Designing an antibody Fv against a Desulfuromonadia DUF2442 domain-containing protein

Target sequence: MQQVDVLPDYRLFVRFLDGLEGYVNMKSFLFSDQVGVFVDLRDPDRFTQAALVYGAVTWPGDLDLAPDAMYDQIKAVGEWNLD

Starting Fv: VH: QVKLVESGGGVVQPGRSLRLSCEASGFTFSEYGMHWVRQAPGKGLEWVAVIYPKPSLKYYADSVKGRFTISRDNSKNTVFMQMDSLRAEDTAVYYCHRLSLDEDKLYSYWGQGTLVTVSS VL: DIQMTQSPSTLSASVGDRVTITCRASQFTDYIFAWYQQKPGKAPKLLIYKASSLESGVPSRFSGSGSETHFTLTISSLQPDDVATYYCQEQDIFSLTFGQGTKVEIK

The two are predicted to dock like this:
């Protein structure tokens, strides 16, 4: 993964090394009962700390998103909607 | 105890510059986003700008974009706002504001404000 | 763009009256939505967050309701100490938005 940008409404823009790009929509997941260890990301101060660590979107506390699942969803439909 | 103290307000002529400061205490400053909110005399609250813990992430209201610059110095627990090309409509009390969410609990802190008057 | 429409702009009522203020948000905001009270010369004071959660130290005559894009602040029995201007607030990553305010007065 080459780039991650934070967007409004708990969204990310991502671009992979091969040029594939798209959106990750996290709001529904973050405010669901299944949020689990990601609950701190409800705070914009924490969500905006998204970065690339070893090619994965990662937040402080070693919270990360699976880059393979992200790639497959973006390739298929242009976005990954977490739920 | 969280405390926010604004300073740097004053009376200036249109087209001049001012720099506001907000000194924070009682929390780990570097972990929180900081906002400026203003209120013109007799008017409502207007958000001006935010700077996040990732300080490259800054956002501005359209009314100040290109004229105001928010910044922070975590070693001094201070957020700044450089205000250039000031206009009469920038006359307001400027508040420093911390807004944060810990799971379900919202934490909202305000300073007492610093007055900026832009008049000829 | 997030927009907040607050009504009424001014409200006059008698002591003991039930007072209702409404705010319409442009987006779903249940967790990052708040009501504030502001008295002249003072900074705003948090009353209610997450639509209906009462802030510590706020009198129980204040309550909030609503979800998604429609929110209501209620004062069940207006007291002289409640004379103030009230604001709703909504946060997004790139902006923070306030309603235009409701000035509450005693007849």
């Amino acid at each position: 993964m080459q780039q991650v940008d934070v967007l409004p409404d708990y969204r990310l823009f991502v671009r992979f090394l091969d040029g594939l790009e798209g959106y990750v929509n996290m709001k529904s997941f973050l405010f669901s009962d299944q949020v689990g260890v990601f609950v701190d990301l409800r705070d914009p101060d924490r969500f905006t700390q998204a970065a690339l660590v070893y090619g994965a979107v990662t937040w402080p506390g070693d919270l990360d998103l699976a880059p393979d699942a992200m790639y497959d969803q973006i390739k298929a439909v242009g976005e990954w909607n977490l739920d | 105890q969280v405390k926010l103290v604004e300073s740097g307000g004053g009376v200036v002529q249109p087209g001049r510059s001012l720099r506001l400061s907000c000194e924070a205490s009682g929390f780990t400053f570097s972990e929180y986003g900081m906002h400026w909110v203003r209120q013109a005399p007799g008017k409502g609250l207007e958000w001006v700008a935010v700077i996040y813990p990732k300080p490259s992430l800054k956002y501005y209201a359209d009314s100040v974009k290109g004229r105001f610059t928010i910044s922070r110095d975590n070693s001094k627990n201070t957020v700044f706002m450089q205000m250039d090309s000031l206009r009469a409509e920038d006359t307001a009390v400027y508040y420093c504001h911390r807004l944060s969410l810990d799971e379900d609990k919202l934490y909202s802190y305000w300073g007492q404000g610093t007055l900026v008057t832009v008049s000829s | 763009d997030i927009q907040m429409t607050q009504s009424p702009s001014t409200l006059s009522a008698s002591v003991g009256d039930r007072v209702t203020i409404t705010c319409r948000a442009s987006q779903f905001t249940d967790y990052i939505f708040a009501w504030y009270q502001q008295k002249p010369g003072k900074a705003p004071k948090l009353l209610i967050y997450k639509a209906s959660s009462l802030e510590s130290g706020v009198p129980s005559r204040f309550s909030g309701s609503g979800s998604e894009t429609h929110f209501t602040l209620t004062i069940s029995s207006l007291q002289p100490d409640d004379v103030a201007t009230y604001y709703c607030q909504e946060q997004d990553i790139f902006s923070l938005t306030f309603g235009q305010g409701t000035k509450v007065e005693i007849k």

The site comprised the target's V6–Y10 strand and loop, K27, F31, and a largely helical stretch from V39 to Q49. Antibody residues carry H: (heavy) or L: (light) and are numbered sequentially along each chain; unprefixed residues are the target's. All structures and binding effects were computed, not measured. Each candidate was compared with its parent, the best design up to then.

Candidate 1. L:I32L mutated a CDR-L1 residue that packed on P44. Our model estimated that it boosted binding, and it was kept. The leucine met Y10, L:Q91 reached P44, and L:I93 traded T48 for Y10 and F47. Moving the side chain's branch outward probably improved the hydrophobic fit.

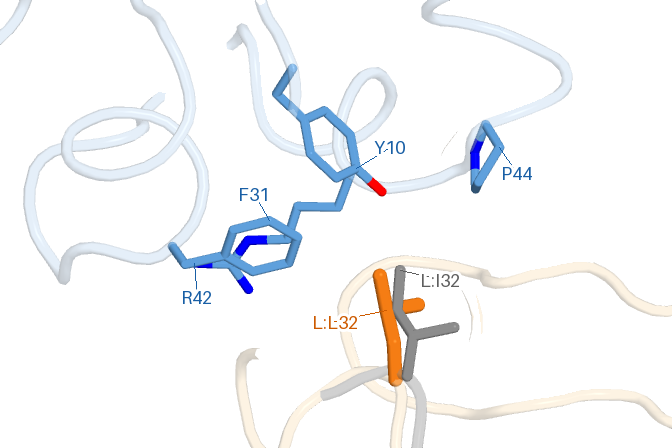
L:I32L near Y10, F31 and P44, with the old side chain gray, the new one orange and target residues blue. Each close-up shows one of several predicted models, with close polar atoms joined by dashes; the text follows the consensus of the predictions, so the two can differ.

Candidate 2. H:Y52V replaced a CDR-H2 tyrosine lying against P44, D45 and T48. The variant's predicted binding was far weaker than the parent's. Valine only grazed T48, and neighbouring residues lost T48, Q49 and A50, suggesting that the ring had braced the loop.

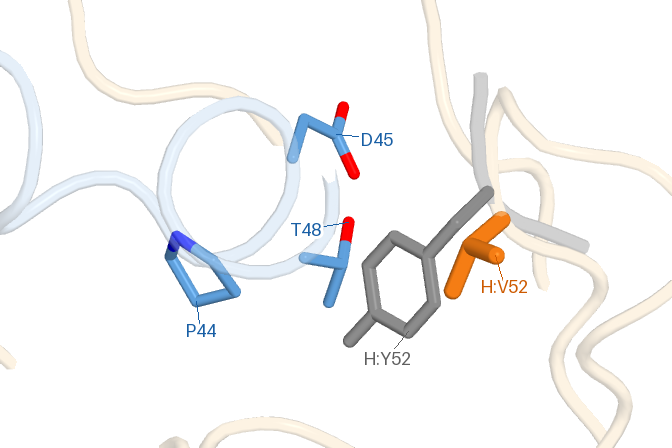
H:Y52V beside P44, D45 and T48.

Candidate 3. L:L32Y put a ring in place of the leucine touching Y10. With it, the modelled target was engaged far worse. Tyrosine hydrogen-bonded to D43 and packed on P44, but left Y10, while H:Y52 lost D45. The ring was probably too bulky.

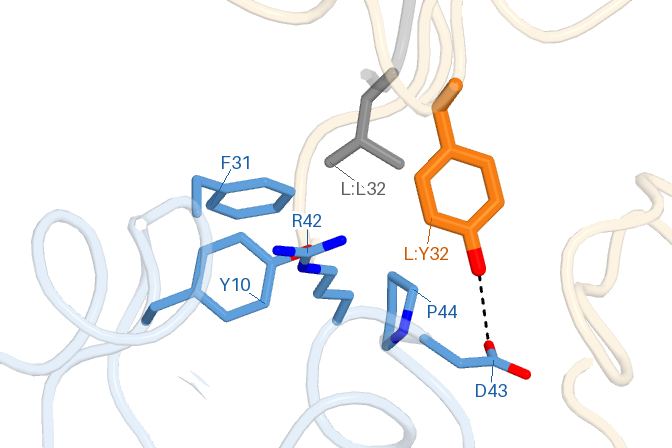
L:L32Y among Y10, D43 and P44.

Candidate 4. H:L101F enlarged a CDR-H3 residue resting on R42 and D43. It was predicted to be about as effective a binder as the parent, which was retained. Phenylalanine kept D43 and added a backbone hydrogen bond there, but lost R42, perhaps an even trade.

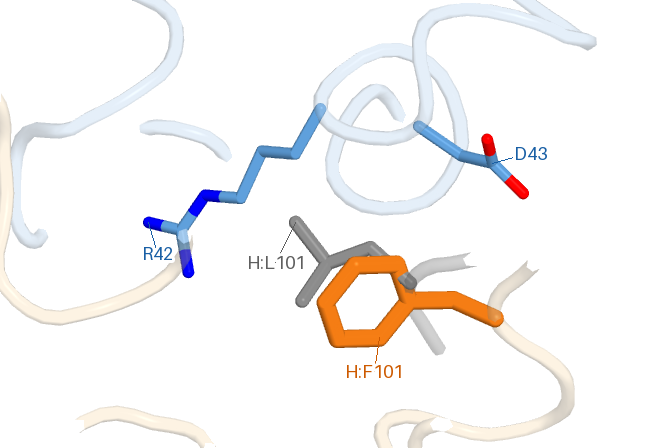
H:L101F beside R42 and D43.

Candidate 5. H:E31D + H:D104N changed a CDR-H1 residue with a backbone hydrogen bond to R46 and a CDR-H3 residue without steady contact. Given both, the Fv was expected to bind much as before, and neither was kept. The R46 bond survived, as backbone bonds can, and H:N104 hydrogen-bonded to R42 without evident net benefit.

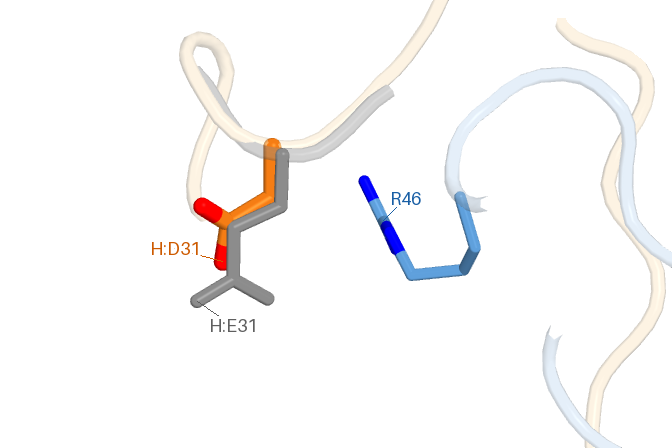
H:E31D beside R46.

Candidate 6. L:Y31A removed a CDR-L1 ring that packed on the target's F31 and R42. The computed result was little change in binding, so the parent stayed. Alanine still touched F31, and a new hydrogen bond from L:Q27 to K27 may have offset the loss of R42.

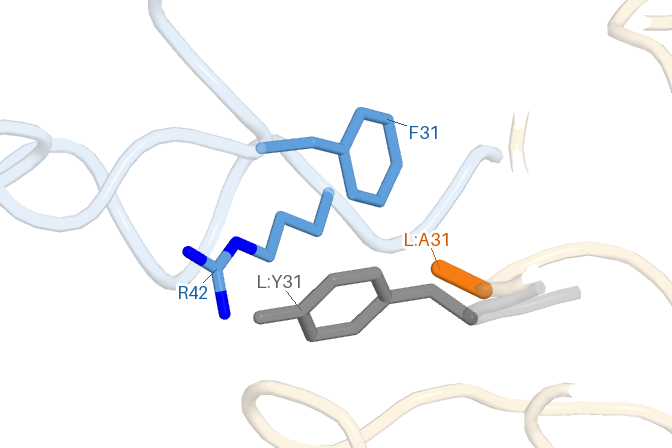
L:Y31A beside target F31 and R42.

Candidate 7. L:Y31F + L:S53N removed that tyrosine's hydroxyl and changed a CDR-L2 serine with no steady contact. Our model estimated that the pair strengthened binding, and both were carried forward. L:F31 kept the same partners and L:N53 found none, so the contacts neither explained the gain nor assigned it to either mutation.

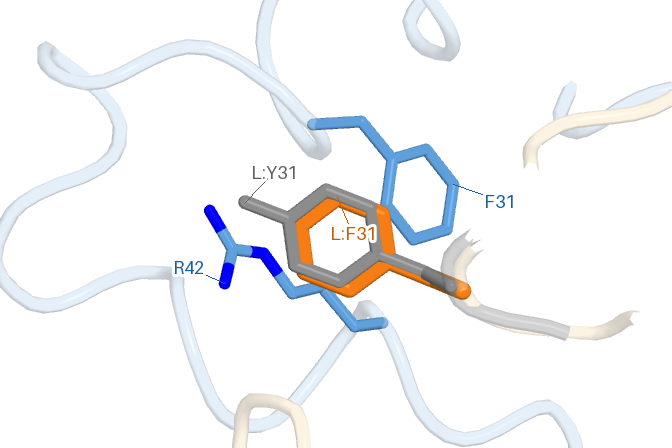
L:Y31F beside target F31 and R42.

Candidate 8. L:L32V + L:D92F changed the leucine now touching Y10 and F31, and a CDR-L3 aspartate that packed on P8 and hydrogen-bonded to the D9 backbone, despite D9's like charge. In this variant, predicted binding was far weaker. No reliable pose emerged; the shorter valine, the lost hydrogen bond or the added ring could each have been responsible.

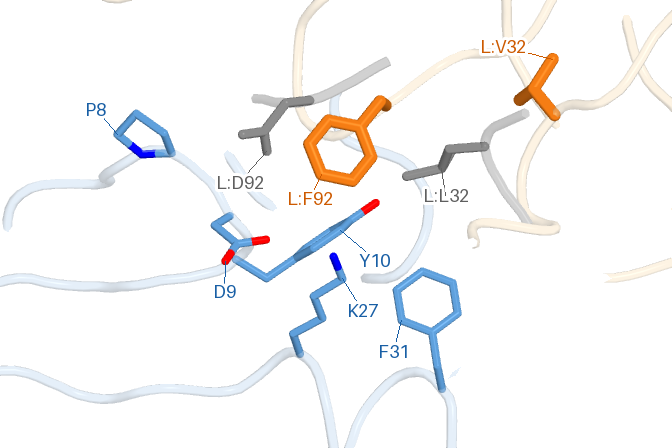
L:L32V + L:D92F near P8, D9, Y10 and F31.

Candidate 9. L:T29I replaced a CDR-L1 threonine lying against K27 and F31. With isoleucine in place, the modelled target was engaged far worse. The new residue made no steady contact and L:F31 lost R42, although H:D104 gained a salt bridge there. This edge apparently suited a small, polar side chain.

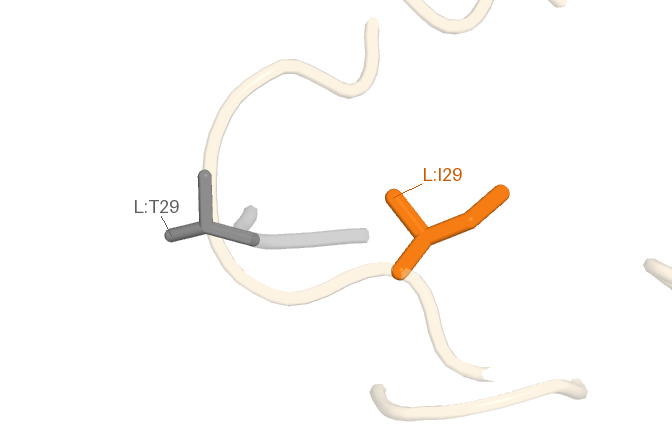
L:T29I, with the old binder laid onto the new pose and no target residue close enough to draw.

Candidate 10. H:L57I + L:I93V altered a CDR-H2 contact with T48 and a CDR-L3 contact with Y10, P44 and F47. The variant was a weaker predicted binder than its parent. H:I57 kept T48, but L:V93 no longer reached P44, a plausible cause, though neither mutation was tested alone.

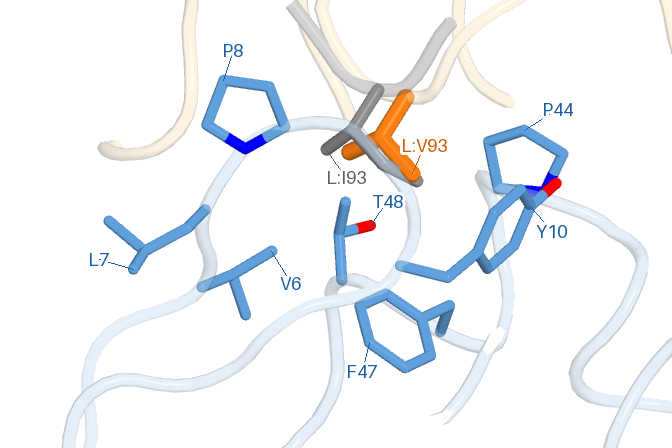
L:I93V among Y10, P44 and F47.

Candidate 11. H:Y52E + H:S100V replaced the tyrosine on P44, D45 and T48, and a CDR-H3 serine that grazed D43 and D45. Given these, the Fv was expected to bind far worse. The model found no dependable pose. Exchanging a ring for a negative charge near D45 was probably costly, but the valine may have contributed.

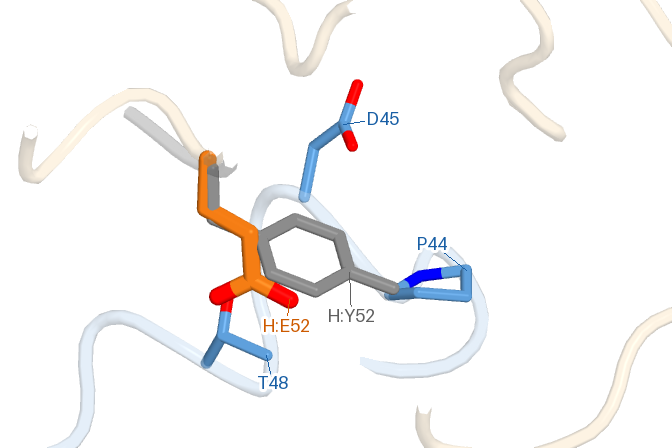
H:Y52E laid onto the earlier design's pose, beside P44, D45 and T48.

Candidate 12. H:L99F + L:T29I changed a CDR-H3 leucine that brushed D45 and, again, the threonine on K27 and F31. The computed result was a large loss of binding. H:F99 still only brushed D45, and L:I29 again lacked steady contact. Candidate 9 suggested that L:T29I alone could account for this.

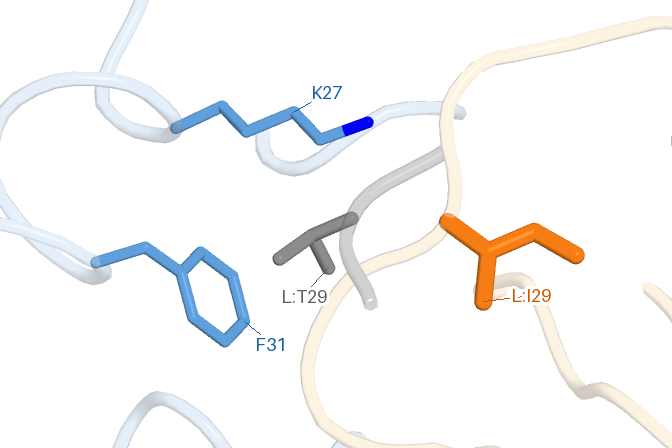
L:T29I near K27 and F31.

Candidate 13. H:P53S replaced a CDR-H2 proline packed on D45. Our model estimated that it boosted binding, and it joined the parent. Serine hydrogen-bonded to D45, R46 and Q49; H:L57 reached Q49, and H:L101 and H:E103 gained backbone hydrogen bonds to D43 and R42. Unlike proline, serine offers a hydroxyl and a backbone NH, which probably suited this polar patch.

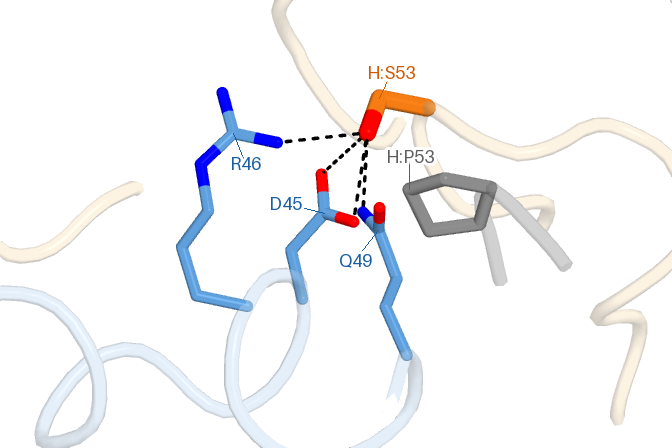
H:P53S beside D45, R46 and Q49.

Candidate 14. H:Y52A cut the tyrosine on P44, D45 and T48 back to a methyl group. Predicted binding was far weaker in this variant. Alanine scarcely reached D45, and the backbone hydrogen bonds from H:G33 to D45 and H:E103 to R42 disappeared. As with valine, losing the ring seemed to loosen surrounding contacts.

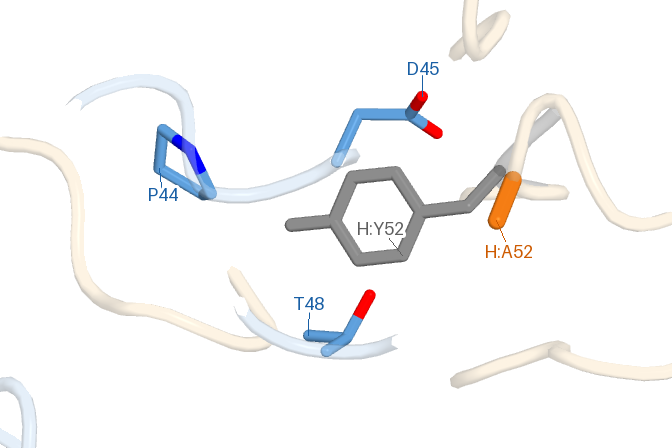
H:Y52A beside P44, D45 and T48.

Candidate 15. L:Q91R introduced a charge where a CDR-L3 glutamine packed on P44. With it, the modelled target was engaged far worse. Arginine kept P44 and formed a salt bridge with D43, but L:L32 lost P44, L:F94 lost T48 and H:E103 lost its R42 bond. The long side chain probably displaced its neighbours.

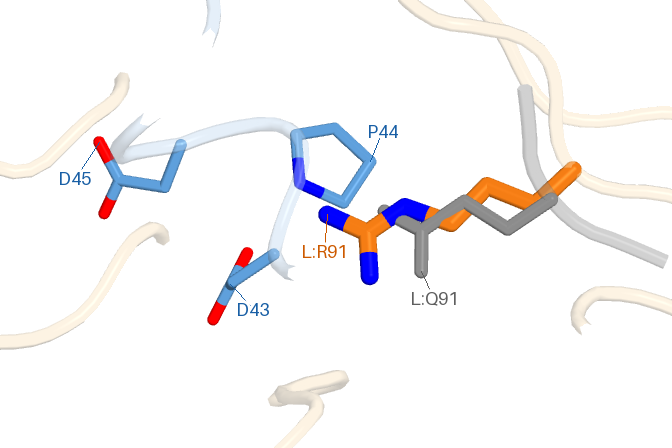
L:Q91R beside D43, P44 and D45.

Candidate 16. H:S53P + L:F94W changed the serine bonded to D45, R46 and Q49, and a CDR-L3 ring covering V6, L7, P8 and T48. The variant was a weaker predicted binder. Proline forfeited the hydrogen bonds gained in candidate 13, which probably explained at least part of the decline. Tryptophan retained only L7 and P8, and its own effect remained unclear.

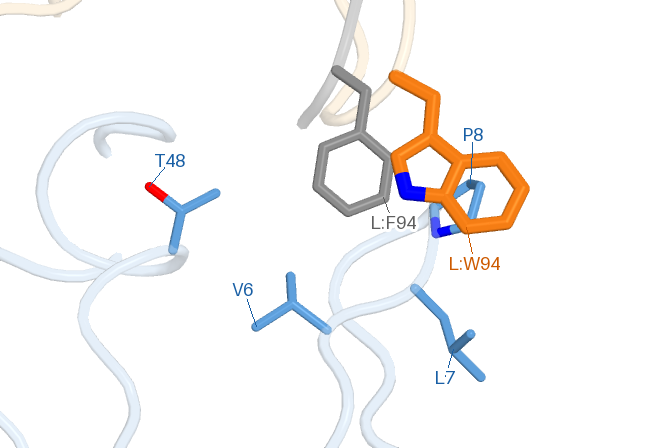
L:F94W near V6, L7, P8 and T48.

Candidate 17. L:Q91L made the glutamine on P44 hydrophobic. Given this mutation, the Fv was expected to bind about as before, and the parent was retained. Leucine kept P44, while L:L32 shifted from P44 to F31. Set against arginine, this suggested that modest size and neutrality mattered more than hydrogen bonding.

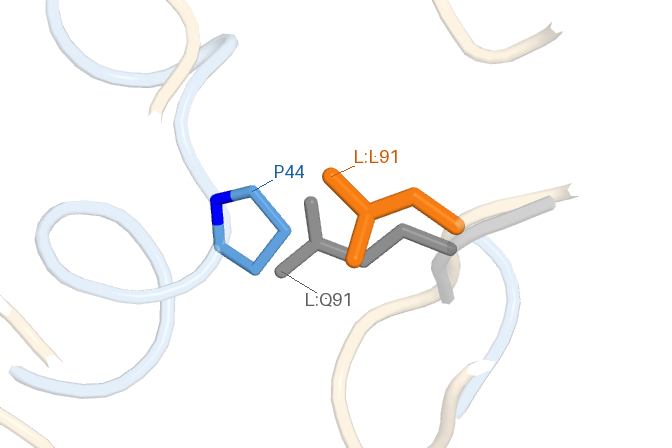
L:Q91L beside P44.

Candidate 18. L:I93A shortened the isoleucine packed among P8, Y10, P44 and F47. The computed result was a large loss of binding. Alanine made only glancing contacts with L7, P44 and T48, and L:F94 lost T48. This hydrophobic hollow apparently needed filling, consistent with candidate 10.

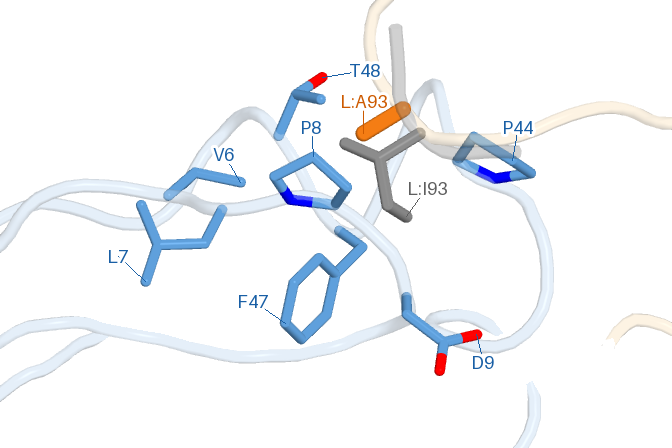
L:I93A among P8, P44, F47 and T48.

The best design was candidate 13, carrying H:P53S + L:Y31F + L:I32L + L:S53N. It had a confidently modelled interface and was predicted to bind far better than the starting Fv.

Final Fv: VH: QVKLVESGGGVVQPGRSLRLSCEASGFTFSEYGMHWVRQAPGKGLEWVAVIYSKPSLKYYADSVKGRFTISRDNSKNTVFMQMDSLRAEDTAVYYCHRLSLDEDKLYSYWGQGTLVTVSS VL: DIQMTQSPSTLSASVGDRVTITCRASQFTDFLFAWYQQKPGKAPKLLIYKASNLESGVPSRFSGSGSETHFTLTISSLQPDDVATYYCQEQDIFSLTFGQGTKVEIK

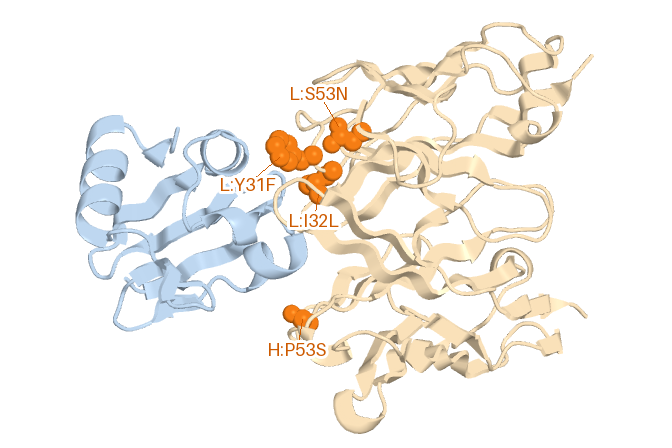
The final complex, with the target pale blue, the Fv pale orange and side chains that differ from the start as orange spheres.

The predictions favored close packing around P44, with hydrogen bonds alongside it. The interface rested on tyrosine at H:52 against P44, D45 and T48, isoleucine at L:93 among P8, Y10, P44 and F47, and leucine at L:32 against Y10 and P44. The polar D45–R46–Q49 patch preferred serine to proline at H:53, and the K27–F31 edge preferred threonine to isoleucine at L:29. L:31 and H:101 were more tolerant, and L:91 accepted a neutral, medium-sized side chain.

The predictions argued against shrinking H:52 or L:93 and against crowding L:32 or L:91. A new hydrogen bond or salt bridge to D43 did not compensate when the surrounding packing was disturbed.